# Nanobody mutants against an Aeropyrum DUF371 domain-containing protein

Target, the DUF371 domain-containing protein from Aeropyrum: MGRWLFFQAWGHPNVRATHRTTFEITSDDYLTPRGDCIIGIRSSVTPRSLPQWFKSIARSPDSIIVVVLCSEGVCDTAVGRGHPGLSLGDGRRMVFRRSSFVGPETVMIGSSKAAADLRRDLIEMLRRGAALRVGMTVVRRSEVEGGGLQPPAAGPHDSDGRAWEALN

Starting nanobody, numbered sequentially along the chain: QVQLAESGGGLVQPGGSLRLSCSASGGYSDIISMGWYRQAPGKQRELVASILMVGPVITNYADSVKGRFTISRDNVEKRVYLEMNNLKPEDTAVYYCNAVGFEEEYWGQGTQVTVSS

Predicted complex (target, then binder):
Amino acid sequence: MGRWLFFQAWGHPNVRATHRTTFEITSDDYLTPRGDCIIGIRSSVTPRSLPQWFKSIARSPDSIIVVVLCSEGVCDTAVGRGHPGLSLGDGRRMVFRRSSFVGPETVMIGSSKAAADLRRDLIEMLRRGAALRVGMTVVRRSEVEGGGLQPPAAGPHDSDGRAWEALN
Amino acid sequence: QVQLAESGGGLVQPGGSLRLSCSASGGYSDIISMGWYRQAPGKQRELVASILMVGPVITNYADSVKGRFTISRDNVEKRVYLEMNNLKPEDTAVYYCNAVGFEEEYWGQGTQVTVSS
């Protein structure tokens, strides 16, 4: 992971993060309780504005995307894939999906986490309106050694360990 | 302020091994990735290996070092290691520890690795 892109969004009192298949970061300046996938508003970056180096690699069939989400020092991580069909053309919504569905807003498919899977202490910071800091990078699977994509240990309680199997 | 301290460089023969170490100190709570770059005289600095410091272990290697170099981390001690095996003369360079945070990127002072018969 040599290159990272960093951007910021904001929490909101209506952040619920209960959606089971996606999470979303939007440039909208509002959030209603219906938006249960949305974890950040007023994003400084949209799919359209992603740098060309990111878009180039994200459209390769073997790409792996890592997103780090932090607020007030509390961090969580989601991992998934790009896809050759990613247009990355949406000017508003950035959507990270557990599924393989590709739309103009889609940044990641096969995500290891949806909104409901994110740490609740992170979500509580965001419900207080704290800043959401986002770091994203993309690599090709061929650049990663087998030891470098280590699935979570089969702990009694890590329900998201299966996303790594999908990347192989 | 984050400070990176490297160690473990030196002179080795072709086919030899070295282990580099880098420790981070200071206020580094926002560091998300660490790794190693290298620079030979007259060349641009290039990524050697990187590792994610938050969440799962994810690594990335330059094609030229795959299968020979291994990066690892110790999140408790905030250290990264680069195990370099089967060293070749073209691996000769100054090796720099790197850390990437949300606000800044940090660099060590560099440690010389020389592979020579």

All structures and binding outcomes here are computed predictions, and none comes from an assay.

## 1. G101T/F102L

The CDR3 mutant G101T/F102L is predicted to bind much worse than the starting design. The binder's F102 lies against target F6, V68, C70, R133 and V134, whereas leucine no longer reaches V68 or V134. Position 101 only grazes target F6 as either residue. Poorer filling of this largely hydrophobic patch may be the cause, though the mutations are not separated.

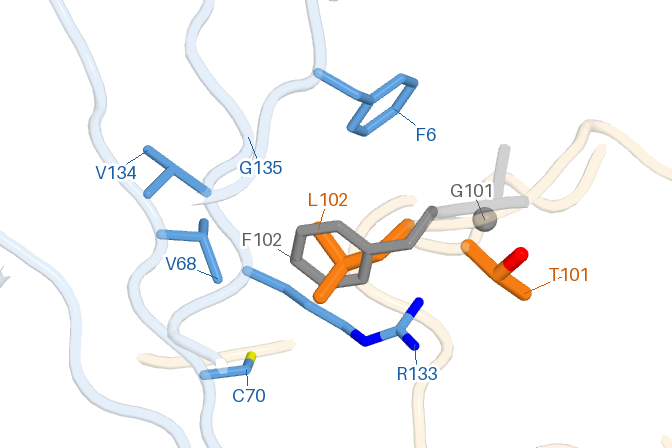
F102L and G101T near target F6, V68, C70 and R133, with old side chains gray, new ones orange and target residues blue. Each close-up shows one of several predicted models, with close polar atoms joined by dashes; the discussion ignores those that don't recur across predictions.

## 2. L52E

With L52E in CDR2, predicted binding is greatly reduced. The leucine rests on target W4 and V66, and the mutant cannot be placed reliably on the target. Burying a carboxylate against these nonpolar side chains probably costs too much.

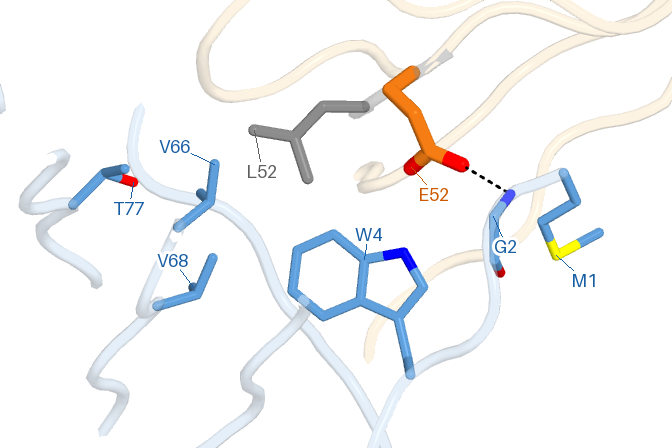
L52E beside target W4, V66 and V68.

## 3. S29F/M53I

S29F/M53I is predicted to bind better and becomes the best design so far. Neither old residue, in CDR1 and CDR2 respectively, has a lasting target contact. Now the nanobody sits differently: F29 lies against target W164, E165 and A166, while I53 touches W164 and hydrogen-bonds through its backbone to S159. Binder V54 also gains a backbone hydrogen bond to target T77. New contact with the target's C-terminal stretch may help, but neither mutation can be credited alone.

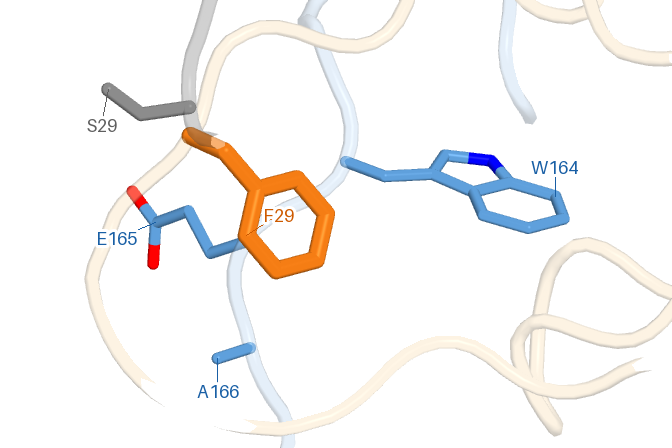
S29F with target W164, E165 and A166.

## 4. V54A/G55S

Predicted binding is essentially unchanged by V54A/G55S in CDR2, so it is not kept. Alanine gives up the valine's contacts with target V68, C75 and A163 and its backbone hydrogen bond to T77. S55 bonds to T77 through its own backbone, replacing the glycine's bond to S159, which may offset the loss.

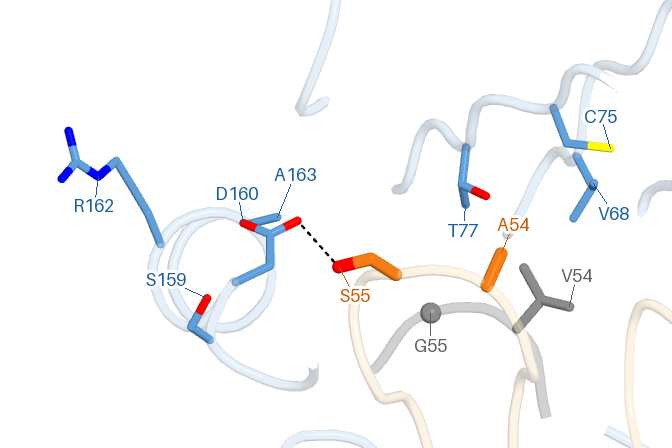
V54A and G55S among target V68, C75, T77 and S159.

## 5. I53T/V57I

The CDR2 pair I53T/V57I is predicted to bind worse. T53 still touches target W164, and its backbone hydrogen bond moves there from S159. V57 only brushes target G148, and I57 finds no regular partner. The damage may be indirect, since binder L52 leaves target V66, and the backbone bonds from binder V54 to T77 and binder Y61 to E143 disappear.

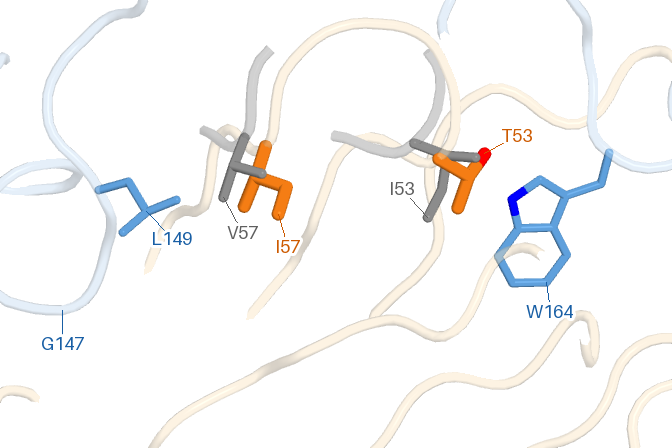
V57I and I53T near target G147, L149 and W164.

## 6. S33K/G55K

S33K/G55K is predicted to bind far worse. In the best design so far, CDR1 residue S33 sits against target W4, and G55 makes a backbone hydrogen bond to target S159. The mutant yields no trustworthy complex. A long, charged side chain might crowd W4, or replacing glycine might strain CDR2.

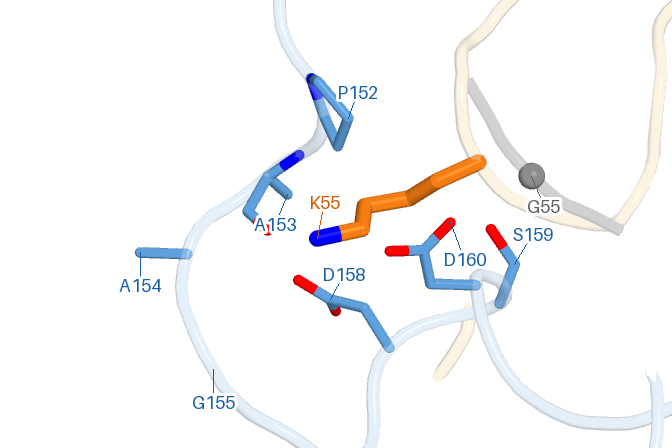
G55K laid onto the earlier design's pose, near target D158, S159 and D160.

## 7. I32W

I32W in CDR1 reduces predicted binding. Tryptophan keeps the isoleucine's contacts with target W4 and F6 and extends to V68, C70, V134 and G135. However, binder F102 loses target C70, and binder V54 loses its hydrogen bond to T77. The indole seems to intrude on space that F102 already uses, so more contact does not make a better fit.

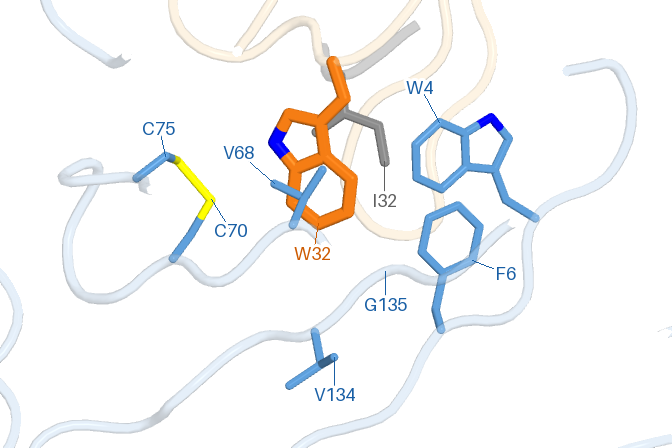
I32W against target W4, F6, V68, C70 and V134.

## 8. V57S/I58F

For V57S/I58F, predicted binding is about the same, and the mutant is not carried forward. S57 has no consistent target contact. I58 touches target M1 and V79, while phenylalanine keeps M1 and exchanges V79 for I64, V66, V139 and V144. This hydrophobic area appears to have room for a ring, with no net gain in this pairing.

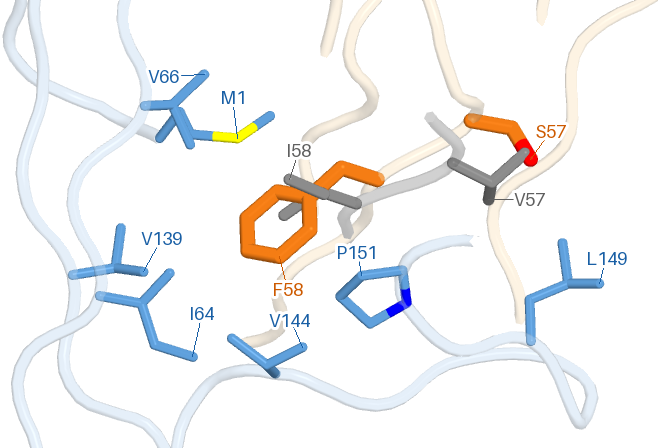
I58F and V57S near target M1, I64, V66, V139 and V144.

## 9. I58L/F102W

I58L/F102W is predicted to bind worse than the best design so far. L58 keeps target M1 but trades V79 for V144. W102 retains the phenylalanine's contacts with target F6, C70, R133 and V134 and adds V68 and G135. Binder K78 loses touch with target E165, but the contacts do not clearly explain the decline.

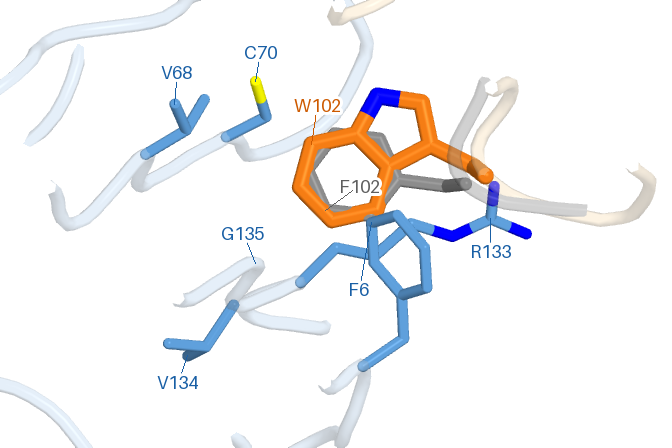
F102W among target F6, V68, C70, R133 and V134.

## 10. T59M/F102K

Predicted binding is sharply reduced for T59M/F102K. T59 in CDR2 only skims target E143, V144, E145 and G148, while F102 is closely engaged with F6, C70, R133 and V134. No dependable binding arrangement emerges for the mutant. Lysine is the likelier culprit, as it would bring positive charge to a hydrophobic patch beside R133.

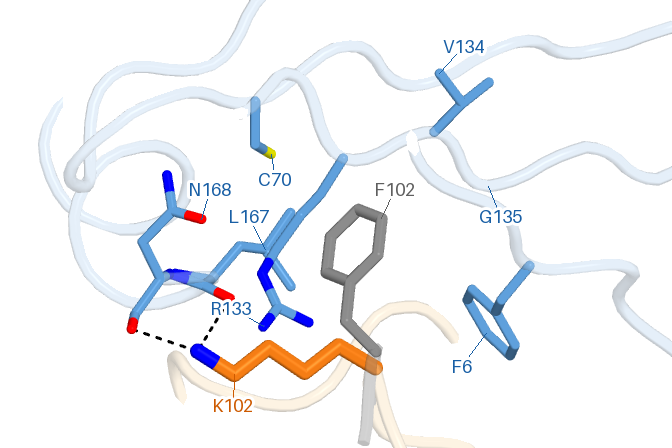
F102K near target F6, C70, R133 and V134.

## 11. G101S

G101S leaves predicted binding about level and is not adopted. Serine, like glycine, hardly meets target F6. The nanobody moves, gaining contacts with target V66, V68 and V139, while binder M34 and I53 let go of W164 and V54 loses its bond to T77. These changes may roughly cancel.

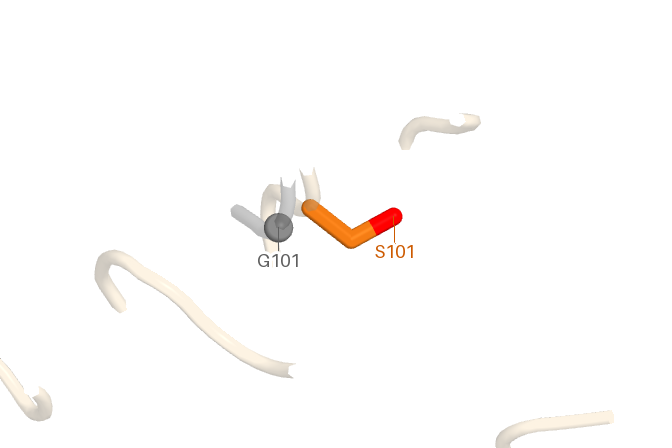
G101S, with no target residue close enough to be drawn.

## 12. I32V/S33L

Predicted binding is improved by I32V/S33L, which becomes the best design so far. V32 keeps target W4 and F6 and adds V68, and L33 puts a larger nonpolar surface against W4. Binder F102 regains target V68, and binder I58 reaches V144. A backbone hydrogen bond forms between binder T59 and target E145, while those from binder S50 to M1 and Y61 to E143 are lost. The pair probably fits the strand surface more snugly, though each mutation's share is unknown.

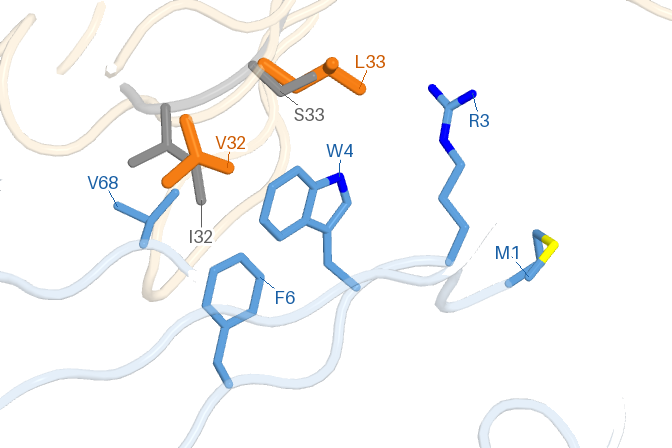
I32V and S33L beside target M1, W4, F6 and V68.

## 13. V100I

V100I in CDR3 is predicted to bind better and is carried forward as the best design so far. In the preceding design, valine touches only target F6. Isoleucine spans G2, W4 and F6 as the nanobody settles into a different position. Its extra carbon likely fills space beside the aromatic rings while preserving the β-branched shape.

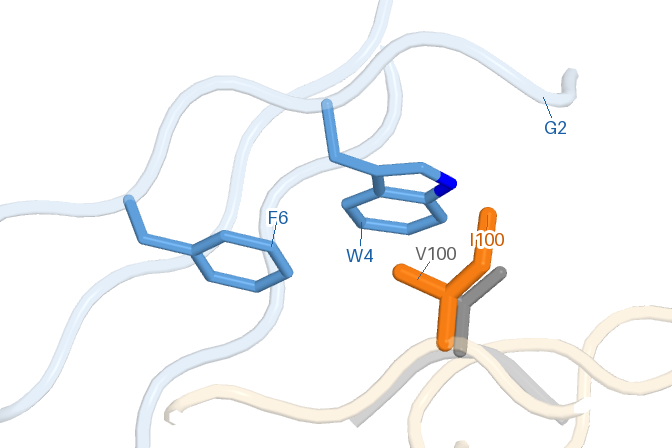
V100I next to target G2, W4 and F6.

## 14. V54P/G101L

V54P/G101L is predicted to bind much worse. P54 keeps target V68 and the backbone hydrogen bond to T77 and adds C75, while L101 makes no stable contact. The nanobody is displaced, breaking a salt bridge between binder D30 and target R133 and separating binder I58 from V144 and I100 from G2. Proline's rigidity or the bulk at 101 may be reshaping a loop.

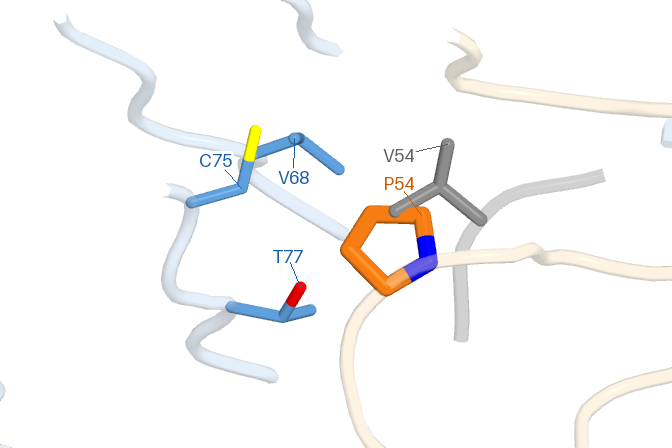
V54P with target V68, C75 and T77.

## 15. L52F/I100K

L52F/I100K brings a large drop in predicted binding. L52 normally meets target W4 and V66, and I100 meets G2, W4 and F6, but the mutant has no convincing placement. Both mutations disturb the surroundings of W4, where a ring may be too bulky and a charge poorly accommodated.

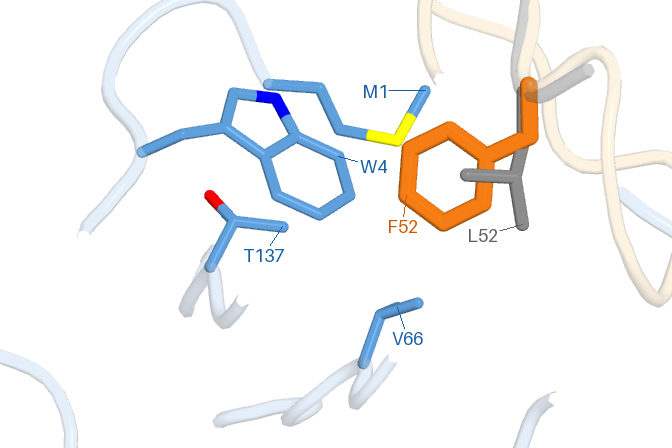
L52F laid onto the earlier design's pose, beside target M1, W4 and V66.

## 16. T59I

With T59I, predicted binding is effectively unchanged, and threonine stays. Both residues form the same hydrogen bond to target E145. It joins backbone to backbone, which probably explains why this side-chain swap matters little.

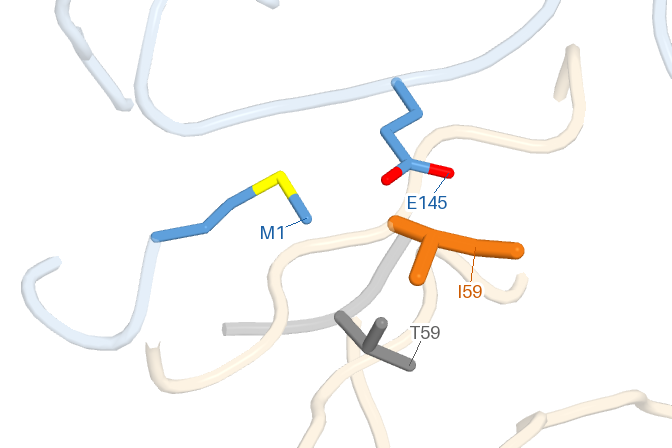
T59I near target M1 and E145.

## 17. V54H/G101F

The mutant V54H/G101F is predicted to bind far worse. H54 touches target C75 but loses the valine's contact with V68 and its bond to T77. F101 only just reaches target R133. As the nanobody shifts, binder D30 swaps its R133 salt bridge for a hydrogen bond to the G73 backbone, and binder I58 and I100 lose V79 and G2, respectively. Either ring may be too large for its position.

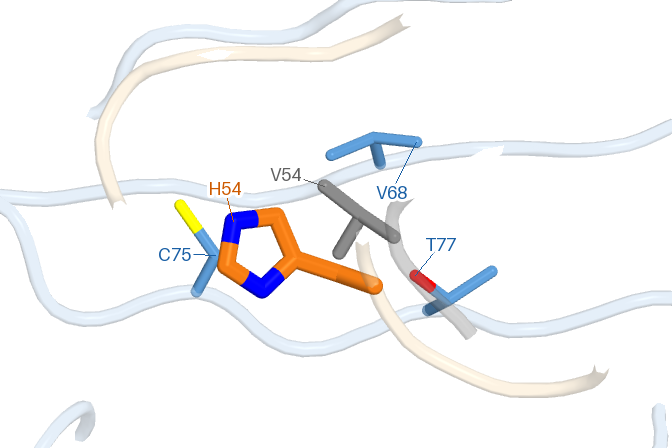
V54H beside target V68, C75 and T77.

## 18. L33F

Predicted binding is greatly reduced by L33F. Leucine nestles against target M1 and W4, whereas the mutant cannot be modelled on the target with confidence. Both residues are hydrophobic, so the likely problem is the size and rigidity of the ring.

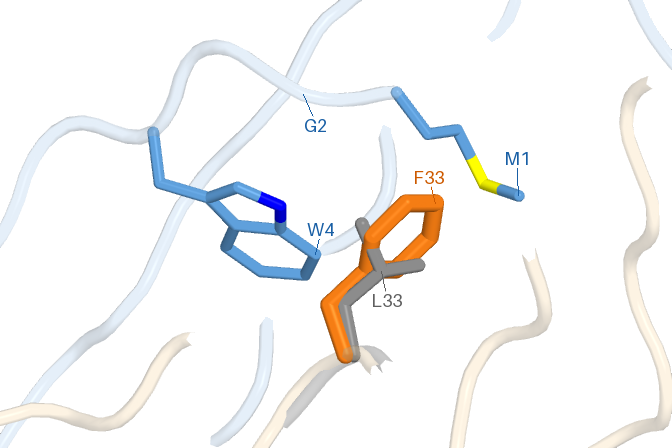
L33F laid onto the earlier design's pose, near target M1, G2 and W4.

## What the predictions favor

The best design overall comes from mutant 13 and carries S29F/I32V/S33L/M53I/V100I: QVQLAESGGGLVQPGGSLRLSCSASGGYFDIVLMGWYRQAPGKQRELVASILIVGPVITNYADSVKGRFTISRDNVEKRVYLEMNNLKPEDTAVYYCNAIGFEEEYWGQGTQVTVSS

It is predicted to bind far better than the starting design, and its interface is modelled with confidence.

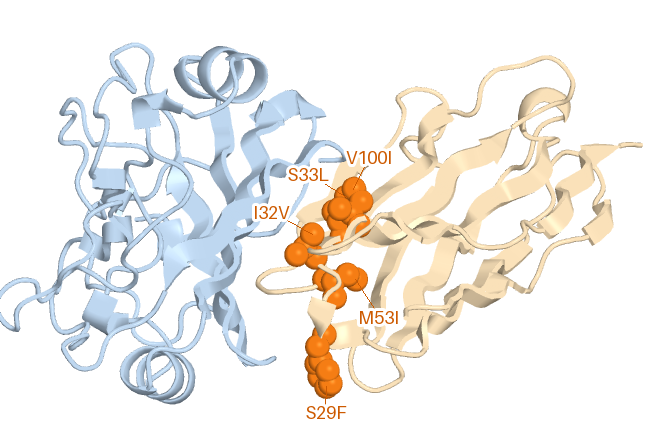
The whole final complex, with the target pale blue, the binder pale orange and side chains that differ from the start as orange spheres.

The predictions favor closely fitted nonpolar side chains over target W4, F6, V66 and V68. Binder V32, L33, L52 and I100 surround W4 and are all small to medium aliphatic residues. Binder 102 favors phenylalanine, which covers target F6, V68, C70, R133, V134 and G135; leucine, tryptophan and lysine all fare worse there, though each is paired with another mutation. Binder V54, P56 and I58 extend the hydrophobic contact across target V68, V79, M1 and V144.

Polar contacts complete the interface. Acidic binder residues D30 and E103 form salt bridges with target R133, and the backbones of binder V54 and T59 bond to target T77 and E145. F29 and I53 arrive together with a predicted gain, but their contacts around target W164 do not persist in the final model, so their role is uncertain.

The predictions argue against charge on the hydrophobic surface, most directly at binder 52 and, from paired mutations, at 33, 100 and 102. They also disfavor aromatic rings at 32 and 33. Position 101 is safest as glycine or serine, since every mutant with a larger residue there is predicted to bind much worse, albeit always alongside another change.